# Side-chain replacements in an antibody Fv against a bacterial nuclease

Target nuclease: MSGRLLVLAAAATLGYAAPAHADPCEGTLPTRAGVQFSGIVRYVGDGDGLCVGRTADPNEWIEVRLADFNAPELHTPGGPAAKAALERLALQREVICASEHGHGGRVRSFDRVIARCRISGASLGDLLRQAGVAEGGN

Starting Fv: VH: QVQLVQSGAEVKKPGASVKVSCKASGYTFTDYKINWMRQAPGQGLEWMGWIDADGGETKYADKFQGRVTFTLDTSISTAYMELSRLRSDDTAVYYCARAKGRFSPLDYWGQGTLVTVSS VL: DVVMTQSPLSLPVTLGQPASISCRSSQSLDIPGTKAYVHWYLQKPGQSPQLLIYKVSNRFSGVPDRFSGSGSGTDFTLKISRVEAEDVGVYYCMQSTHLPHTFGQGTKLEIK

Co-folded model of the target and the binder:
């Protein structure tokens, strides 16, 4: 009896997806968890990706992947709505961010710092959920 | 002084694999990505992908997905590119080059490694 | 994939004269807040490529000021104000705005 089932193990990737499109943000990223930084949200790439800078110079803008919200991918049906929601909540407003360990224990992934960012004490992740933005893909 | 030094030329048969090394010096290896390119004889440059020396994250160009693997040995500041199931049209000079970020310019290049695939 | 199209492919130039190389992308490379990630490389005969210009117009360290870059959208240009013998080789534009990163097909500059 040669009917052995061949099971192909697909490795599930539980990390962050790499952004496919360049952004203007070229600031030096924190390398350790627990590093606080603040500034104006200068750029929003998608529903969980933004850049924070104290000045208008993109060379100091820190690119952030939100630690506490997993937005739908930009090119999927929910993606543009999630991006627009983050823009409405945060664009051109001051935030305070703290770096943290993300999935796999790293503080940075694909040249973005994993951080929790707050406006007036409320996290952007919580504000997005309160605004009814569904969390989605990876 | 930034320098990327690659392993020597290789001759392979179709169906084999090749592993090219790229040893970095003169900078903090983990601050940069190593990108891989190739150039077929008499032809232009083709980007194959990159590996982030901080943590080993990779991006492969779709054309090479499933055949190429990038790896690191950070203890000796070295990146590796392995290309499997070689075909005659994989004959090329393979280059490593460094970039600060995932969209940054390729500021310093290795000397290149000729890989010849022939029967 | 973004296609980068260079013109001309062969560029014979008299020593001391200006040269201009065009690179056109199949889609806009504009990025809000910064210049496009369009870079220029020179591959001298028998050598690996070397960076000349990054992000459209920034000269890399050690690159003479006779080299300059410009452009936006889909159209990018490398200029050499006065060609010298050491400028012989193949010039490549590259975009890294979109994945995969792509090169132009190359422009061979020769002294005639």
């Amino acid at each position: 009896m040669s009917g052995r089932l061949l099971v192909l193990a697909a490795a599930a990737t539980l990390g962050y997806a790499a952004p496919a499109h360049a952004d203007p943000c070229e600031g030096t990223l924190p390398t350790r968890a627990g590093v606080q930084f603040s500034g104006i949200v200068r750029y929003v790439g998608d529903g969980d990706g933004l850049c924070v800078g104290r000045t208008a110079d993109p060379n100091e803008w820190i690119e952030v992947r939100l630690a506490d919200f997993n937005a739908p991918e930009l090119h999927t049906p929910g993606g543009p709505a999630a991006k627009a929601a983050l823009e409405r909540l945060a664009l051109q407003r001051e935030v305070i961010c703290a770096s943290e360990h993300g999935h796999g224990g790293r503080v940075r992934s694909f040249d973005r710092v994993i951080a929790r960012c707050r406006i007036s004490g409320a996290s952007l992740g919580d504000l997005l959920r309160q605004a009814g933005v569904a969390e989605g893909g990876n | 002084q930034v320098q990327l030094v690659q392993s020597g030329a290789e001759v392979k048969k179709p169906g084999a694999s090749v592993k090219v090394s790229c040893k970095a010096s003169g900078y903090t290896f983990t601050d940069y990505k190593i990108n891989w390119m190739r150039q077929a004889p008499g032809q232009g440059l083709e980007w194959m992908g990159w590996i982030d020396a901080d943590g080993g994250e990779t991006k492969y160009a779709d054309k090479f997905q499933g055949r190429v693997t990038f790896t690191l040995d950070t203890s000796i500041s070295t990146a590796y590119m392995e290309l499997s199931r070689l075909r005659s049209d994989d004959t090329a000079v393979y280059y490593c080059a460094r970039a600060k970020g995932r969209f940054s310019p390729l500021d310093y290049w290795g000397q290149g490694t000729l890989v010849t695939v022939s029967s | 994939d973004v296609v980068m199209t260079q013109s001309p492919l062969s560029l014979p130039v008299t020593l001391g004269q200006p040269a201009s190389i065009s690179c056109r992308s199949s889609q806009s490379l504009d990025i809000p807040g910064t210049k496009a990630y369009v870079h220029w490389y020179l591959q001298k005969p028998g050598q690996s490529p070397q960076l000349l210009i990054y992000k459209v117009s920034n000269r890399f360290s050690g690159v003479p000021d006779r080299f300059s870059g410009s452009g936006s959208g889909t159209d990018f240009t490398l200029k050499i104000s006065r060609v010298e013998a050491e400028d012989v080789g193949v010039y490549y534009c590259m975009q890294s705005t979109h994945l995969p990163h792509t090169f132009g097909q190359g422009t061979k500059l020769e002294i005639k």

The site consisted mostly of target loops. One, from Pro19 to Glu26, presented alanine and proline surfaces alongside the acidic Asp23 and Glu26. Another carried Arg106, Arg108, Phe110 and Asp111, and a strand supplied Glu63. All structures and binding changes described here were predicted by a computational model rather than observed.

Antibody residues are marked VH or VL and numbered sequentially along each chain; unmarked residues belong to the target. Each candidate was built on, and compared with, the best design so far, called the reference.

## VL L99T

VL Leu99, in CDR-L3, had no stable contact with the target. Its replacement by threonine ranked higher than the starting Fv and became the reference. The threonine made no stable contact either, and VH Phe103 lost its packing against His21, so the contacts did not explain the gain.

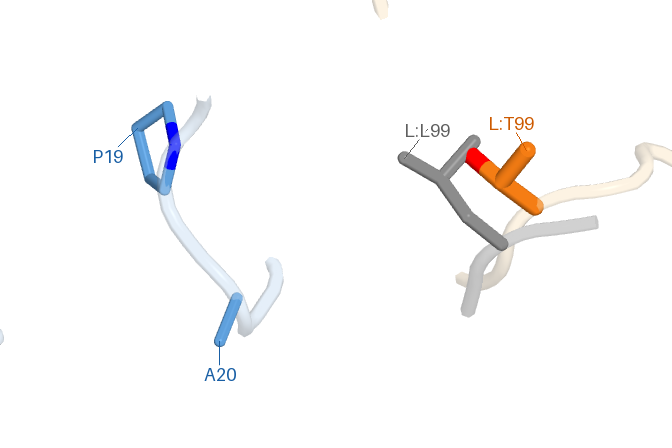
VL L99T near Pro19 and Ala20, with the old side chain in gray, the new one in orange and target residues in blue. Throughout, dashed lines are the polar contacts of just the one model drawn; the text counts only contacts that most of the models share.

## VL Y37N

In CDR-L1, VL Tyr37 lay against Glu26 and hydrogen-bonded to both that residue and the Asp23 backbone. With asparagine here, the candidate was predicted to bind far worse and was set aside. It could not be placed reliably on the target. Asparagine was probably too short to reach the partners of the tyrosine hydroxyl.

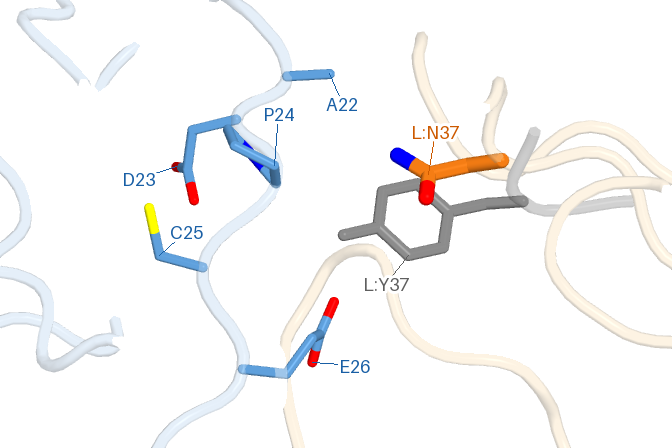
VL Y37N beside the target segment from Ala22 to Glu26.

## VH R102N

VH Arg102, in CDR-H3, formed salt bridges with Asp23, Glu63 and Asp111 and packed against Pro19 and Asp111. It also hydrogen-bonded to the Phe110 backbone and, through its own backbone, to Asp111. Asparagine was computed to be highly unfavorable, and the arginine stayed. No dependable bound structure emerged, but a short, neutral amide presumably could not tie these acidic groups together.

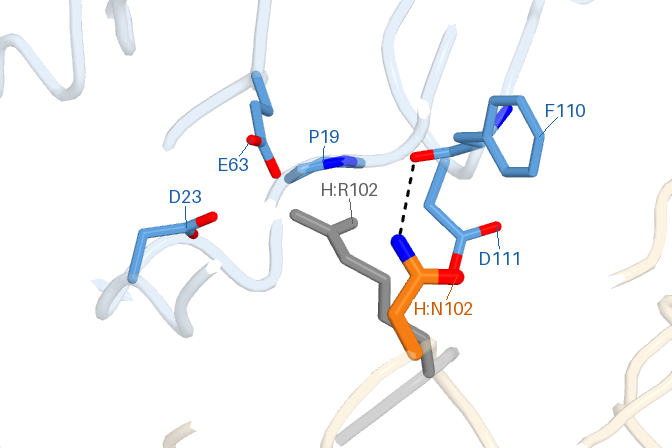
VH R102N among Pro19, Asp23, Glu63, Phe110 and Asp111.

## VH G101R

The adjacent VH Gly101 only grazed Asp111. A candidate with arginine here was superior by the score and became the reference. The arginine formed a salt bridge with Glu63, packed against Asp111 and hydrogen-bonded to the backbones of Cys25, Glu26, Gly27 and Asp111. Elsewhere, VH Phe103 gained packing with Glu26, and VL Thr97 a backbone hydrogen bond with Ala22. A long, cationic hydrogen-bond donor likely suited this region of carboxylates and backbone carbonyls.

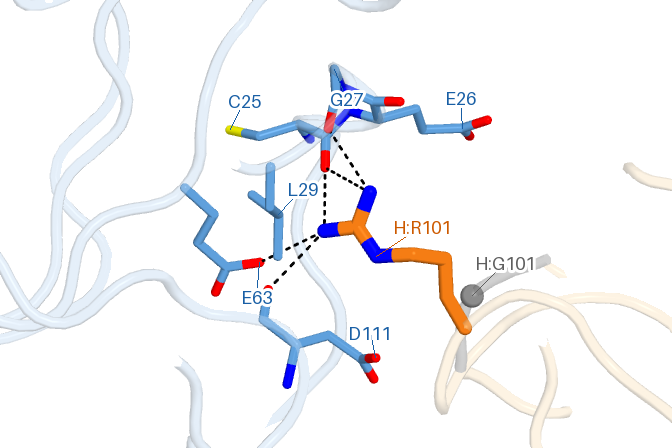
VH G101R with Cys25, Glu26, Gly27, Glu63 and Asp111.

## VH R101T

Threonine was then tried in place of VH Arg101, with its Glu63 salt bridge and its bonds to the target backbone. This candidate ranked lower, so arginine was retained. Of the arginine's contacts, threonine kept only the packing against Asp111, suggesting that reach and polar bonding mattered more than simply having a side chain there.

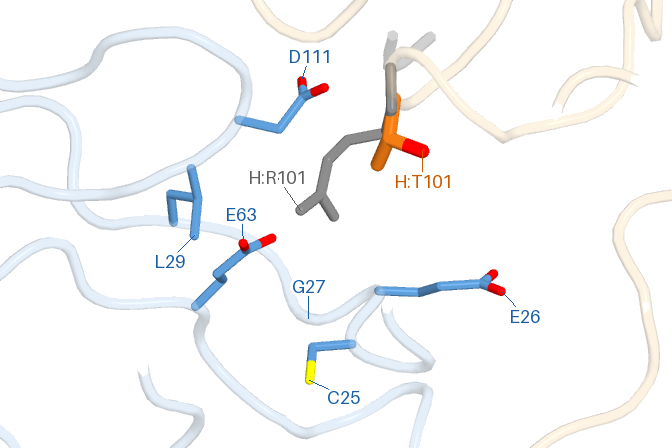
VH R101T with Cys25, Glu26, Gly27, Glu63 and Asp111.

## VH F103N

VH Phe103, also in CDR-H3, rested against Ala22 and Glu26. The asparagine variant was predicted to bind worse and was not kept. It still touched Ala22 but no longer Glu26, and the backbone bond between VL Thr97 and Ala22 disappeared. The broad ring probably covered this loop better than a small amide could.

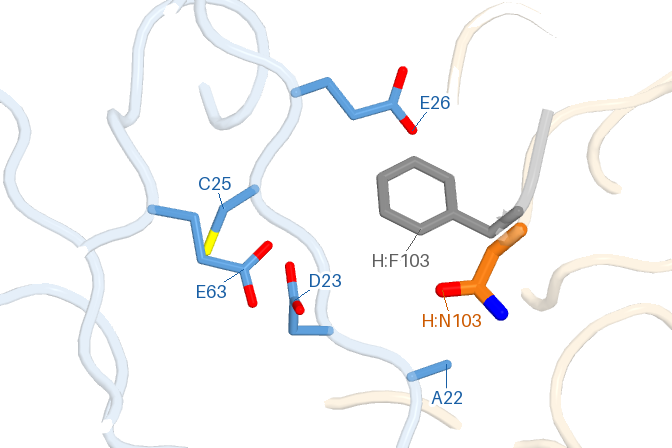
VH F103N near Ala22, Asp23 and Glu26.

## VL G33F

VL Gly33, in CDR-L1, made only glancing contact with Pro24 and Pro58. Phenylalanine at this position was computed to be favorable and was carried forward. Its ring packed against Pro24, Tyr43 and Trp61, plausibly burying a nonpolar patch that glycine had left uncovered.

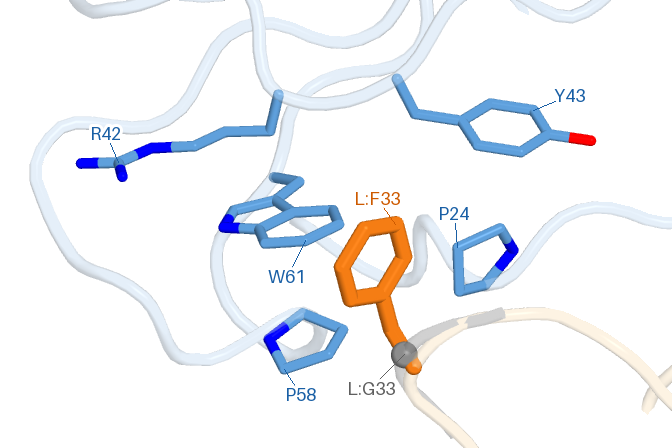
VL G33F with Pro24, Tyr43, Pro58 and Trp61.

## VL K55A

VL Lys55, in CDR-L2, formed a salt bridge with Glu26. Shortening it to alanine gave a candidate inferior by the score, and the reference stood. Alanine had no lasting contact with the target. VH Arg101 gained a salt bridge with Glu26, but this apparently did not make up for the missing lysine.

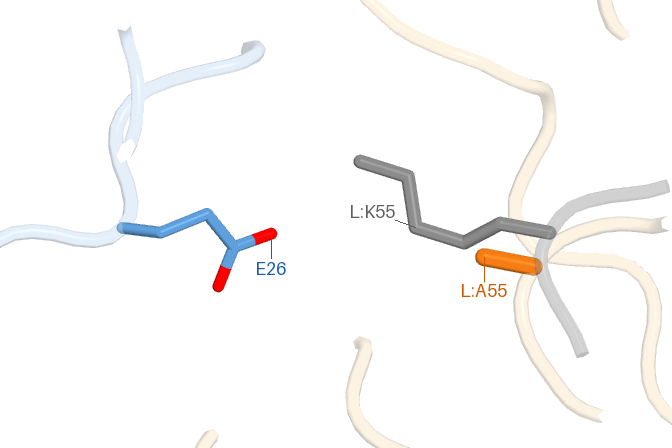
VL K55A beside Glu26.

## VL K35P

Proline replaced VL Lys35, a CDR-L1 residue without a regular partner on the target. The candidate ranked about level with the reference and was not adopted. Proline likewise made no stable contact. VH Arg101 gained salt bridges with Glu63 and Asp111 but lost packing with Glu26, while VL Ile31 lost packing with Pro24. These shifts may have offset one another.

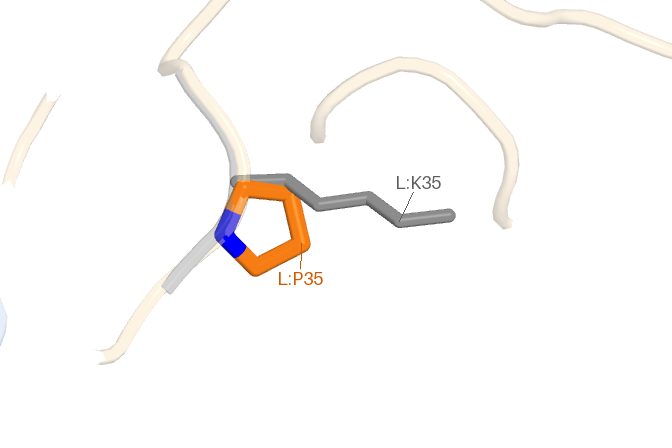
VL K35P, with no target residue close enough to be drawn.

## VH D54R

In CDR-H2, VH Asp54 formed a salt bridge with Arg108. Reversing its charge with arginine was computed to be roughly neutral, and aspartate remained. The replacement put two positive charges close together, so the contacts did not account for the tolerance. Solvent may have screened both the attraction and the repulsion.

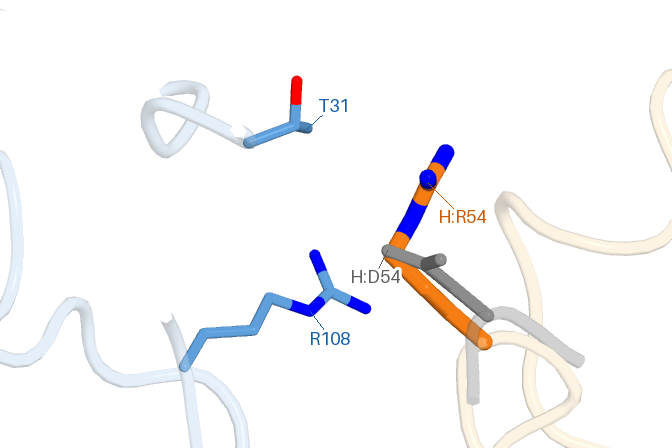
VH D54R near Thr31 and Arg108 of the target.

## VL F33Q

VL Phe33, which lay against Pro24, Tyr43 and Trp61, was exchanged for glutamine. Worse binding was predicted, and phenylalanine was kept. Glutamine touched only Pro24. Contacts also shifted in VH, where Trp50 lost Phe110 and VH Glu57 lost its bonds to Arg106 and Ser109. With both glycine and glutamine ranking below phenylalanine, packing against the two target aromatics seemed the likely advantage.

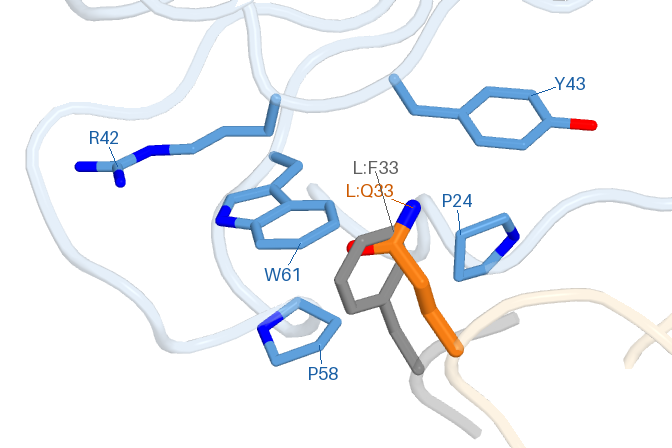
VL F33Q with Pro24, Tyr43, Pro58 and Trp61.

## VL T97S

VL Thr97, in CDR-L3, only brushed Ala22 in the reference. Serine was about equivalent by the score and was not carried forward. It lightly touched His21 and Ala22, suggesting that the threonine methyl group contributed little.

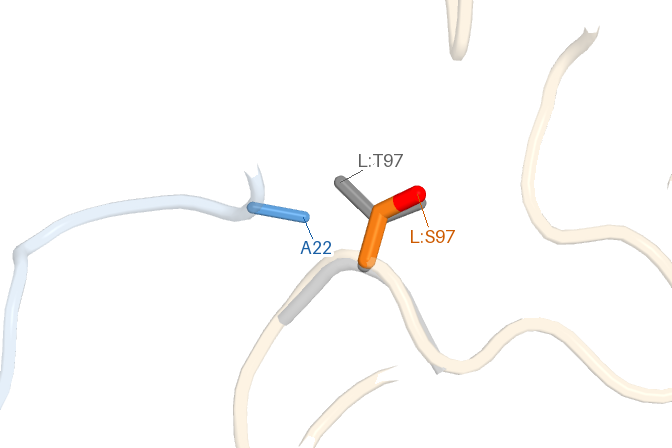
VL T97S beside Ala22.

## VH W50M

VH Trp50, in CDR-H2, packed against Phe110. Replacing it with methionine left the ranking about the same and the reference unchanged. Methionine also met Phe110, as VH Asp52 and VH Lys59 now did. A flexible nonpolar chain, perhaps helped by these neighbors, appeared able to stand in for the ring.

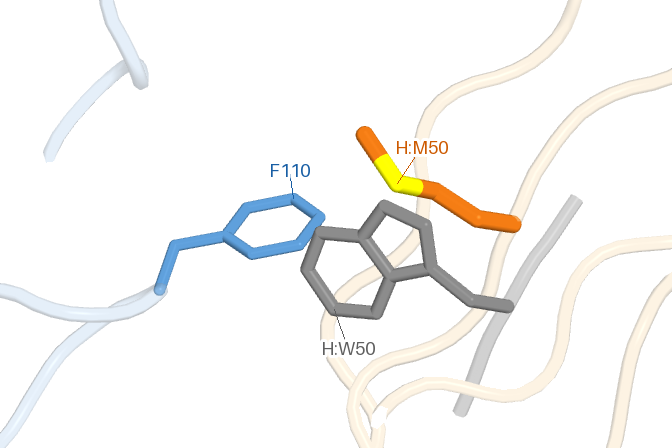
VH W50M beside Phe110.

## VH D52P

VH Asp52, in the same loop, sat near the like charge of Asp111. The proline candidate ranked lower and was dropped. Proline had no persistent target contact, and VH Trp50 lost its packing with Phe110. Any relief of repulsion may have been outweighed by the constraint proline placed on the CDR-H2 backbone.

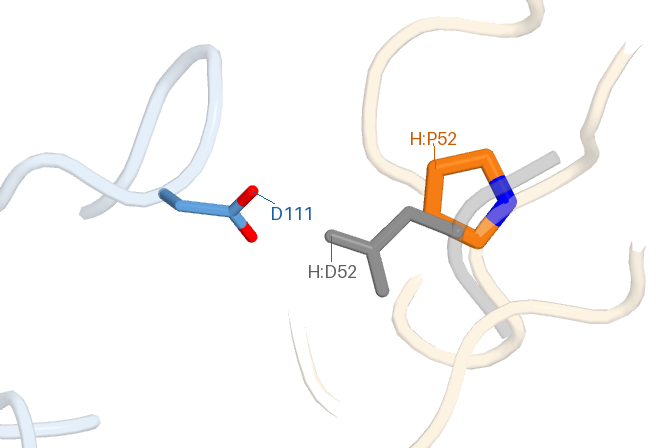
VH D52P near Asp111.

## VL T97W

Tryptophan was tried in place of VL Thr97, whose contact with Ala22 was marginal. The candidate was predicted to bind far worse, and threonine stayed. Tryptophan packed against His21 and Ala22 and made a backbone hydrogen bond with Ala22. However, the contacts of VH Arg101 rearranged, and VH Arg102 lost its Pro19 packing and Asp23 salt bridge. Since serine had been tolerated, the bulky ring probably disturbed the fit between the target loop and CDR-H3.

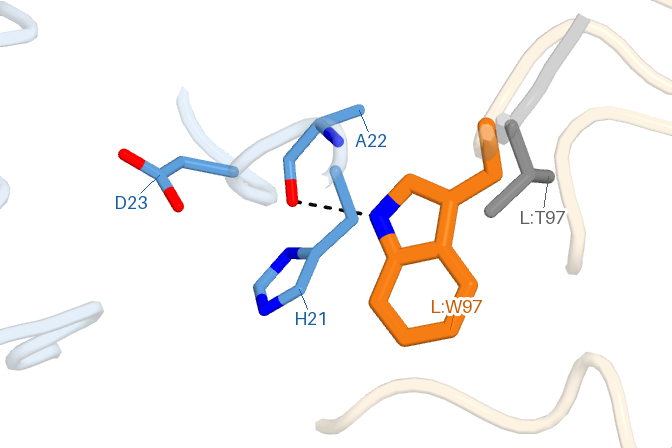
VL T97W with His21, Ala22 and Asp23.

## The resulting design

The best design combined VL L99T, VH G101R and VL G33F. It ranked far higher than the starting Fv, and its interface was predicted with confidence.

Final Fv: VH: QVQLVQSGAEVKKPGASVKVSCKASGYTFTDYKINWMRQAPGQGLEWMGWIDADGGETKYADKFQGRVTFTLDTSISTAYMELSRLRSDDTAVYYCARAKRRFSPLDYWGQGTLVTVSS VL: DVVMTQSPLSLPVTLGQPASISCRSSQSLDIPFTKAYVHWYLQKPGQSPQLLIYKVSNRFSGVPDRFSGSGSGTDFTLKISRVEAEDVGVYYCMQSTHTPHTFGQGTKLEIK

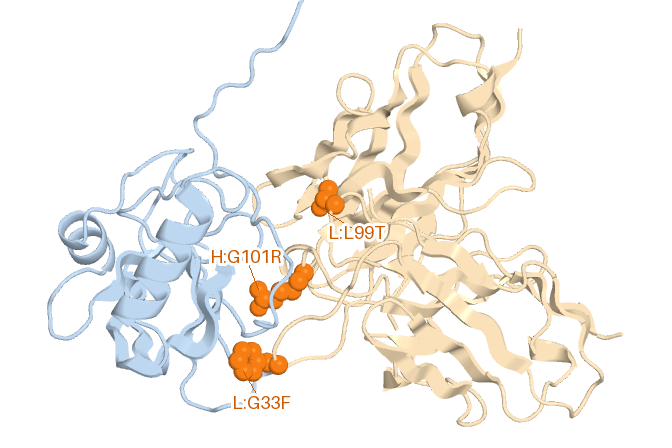
The whole final complex, with the target in pale blue, the Fv in pale orange and the side chains changed by VL L99T, VH G101R and VL G33F as orange spheres.

## What the predictions favored

The predictions favored long, positive side chains facing the target's acidic residues: arginine at VH 102 for Asp23, Glu63 and Asp111, arginine at VH 101 reaching the backbone around Glu26 and Gly27, and lysine at VL 55 for Glu26. They also favored aromatic residues, with tyrosine at VL 37 bonding to Asp23 and Glu26, phenylalanine at VH 103 against Ala22, and phenylalanine at VL 33 covering Pro24, Tyr43 and Trp61. Threonine was preferred to leucine at VL 99, for no evident structural reason.

VL 35, VH 50 and VH 54 each tolerated the one replacement tried, and VL 97 accepted either small hydroxyl side chain. The changes to avoid, by these predictions, were shortening the key cationic residues, exchanging the favored aromatics for amides, and placing proline at VH 52 or a bulky ring at VL 97.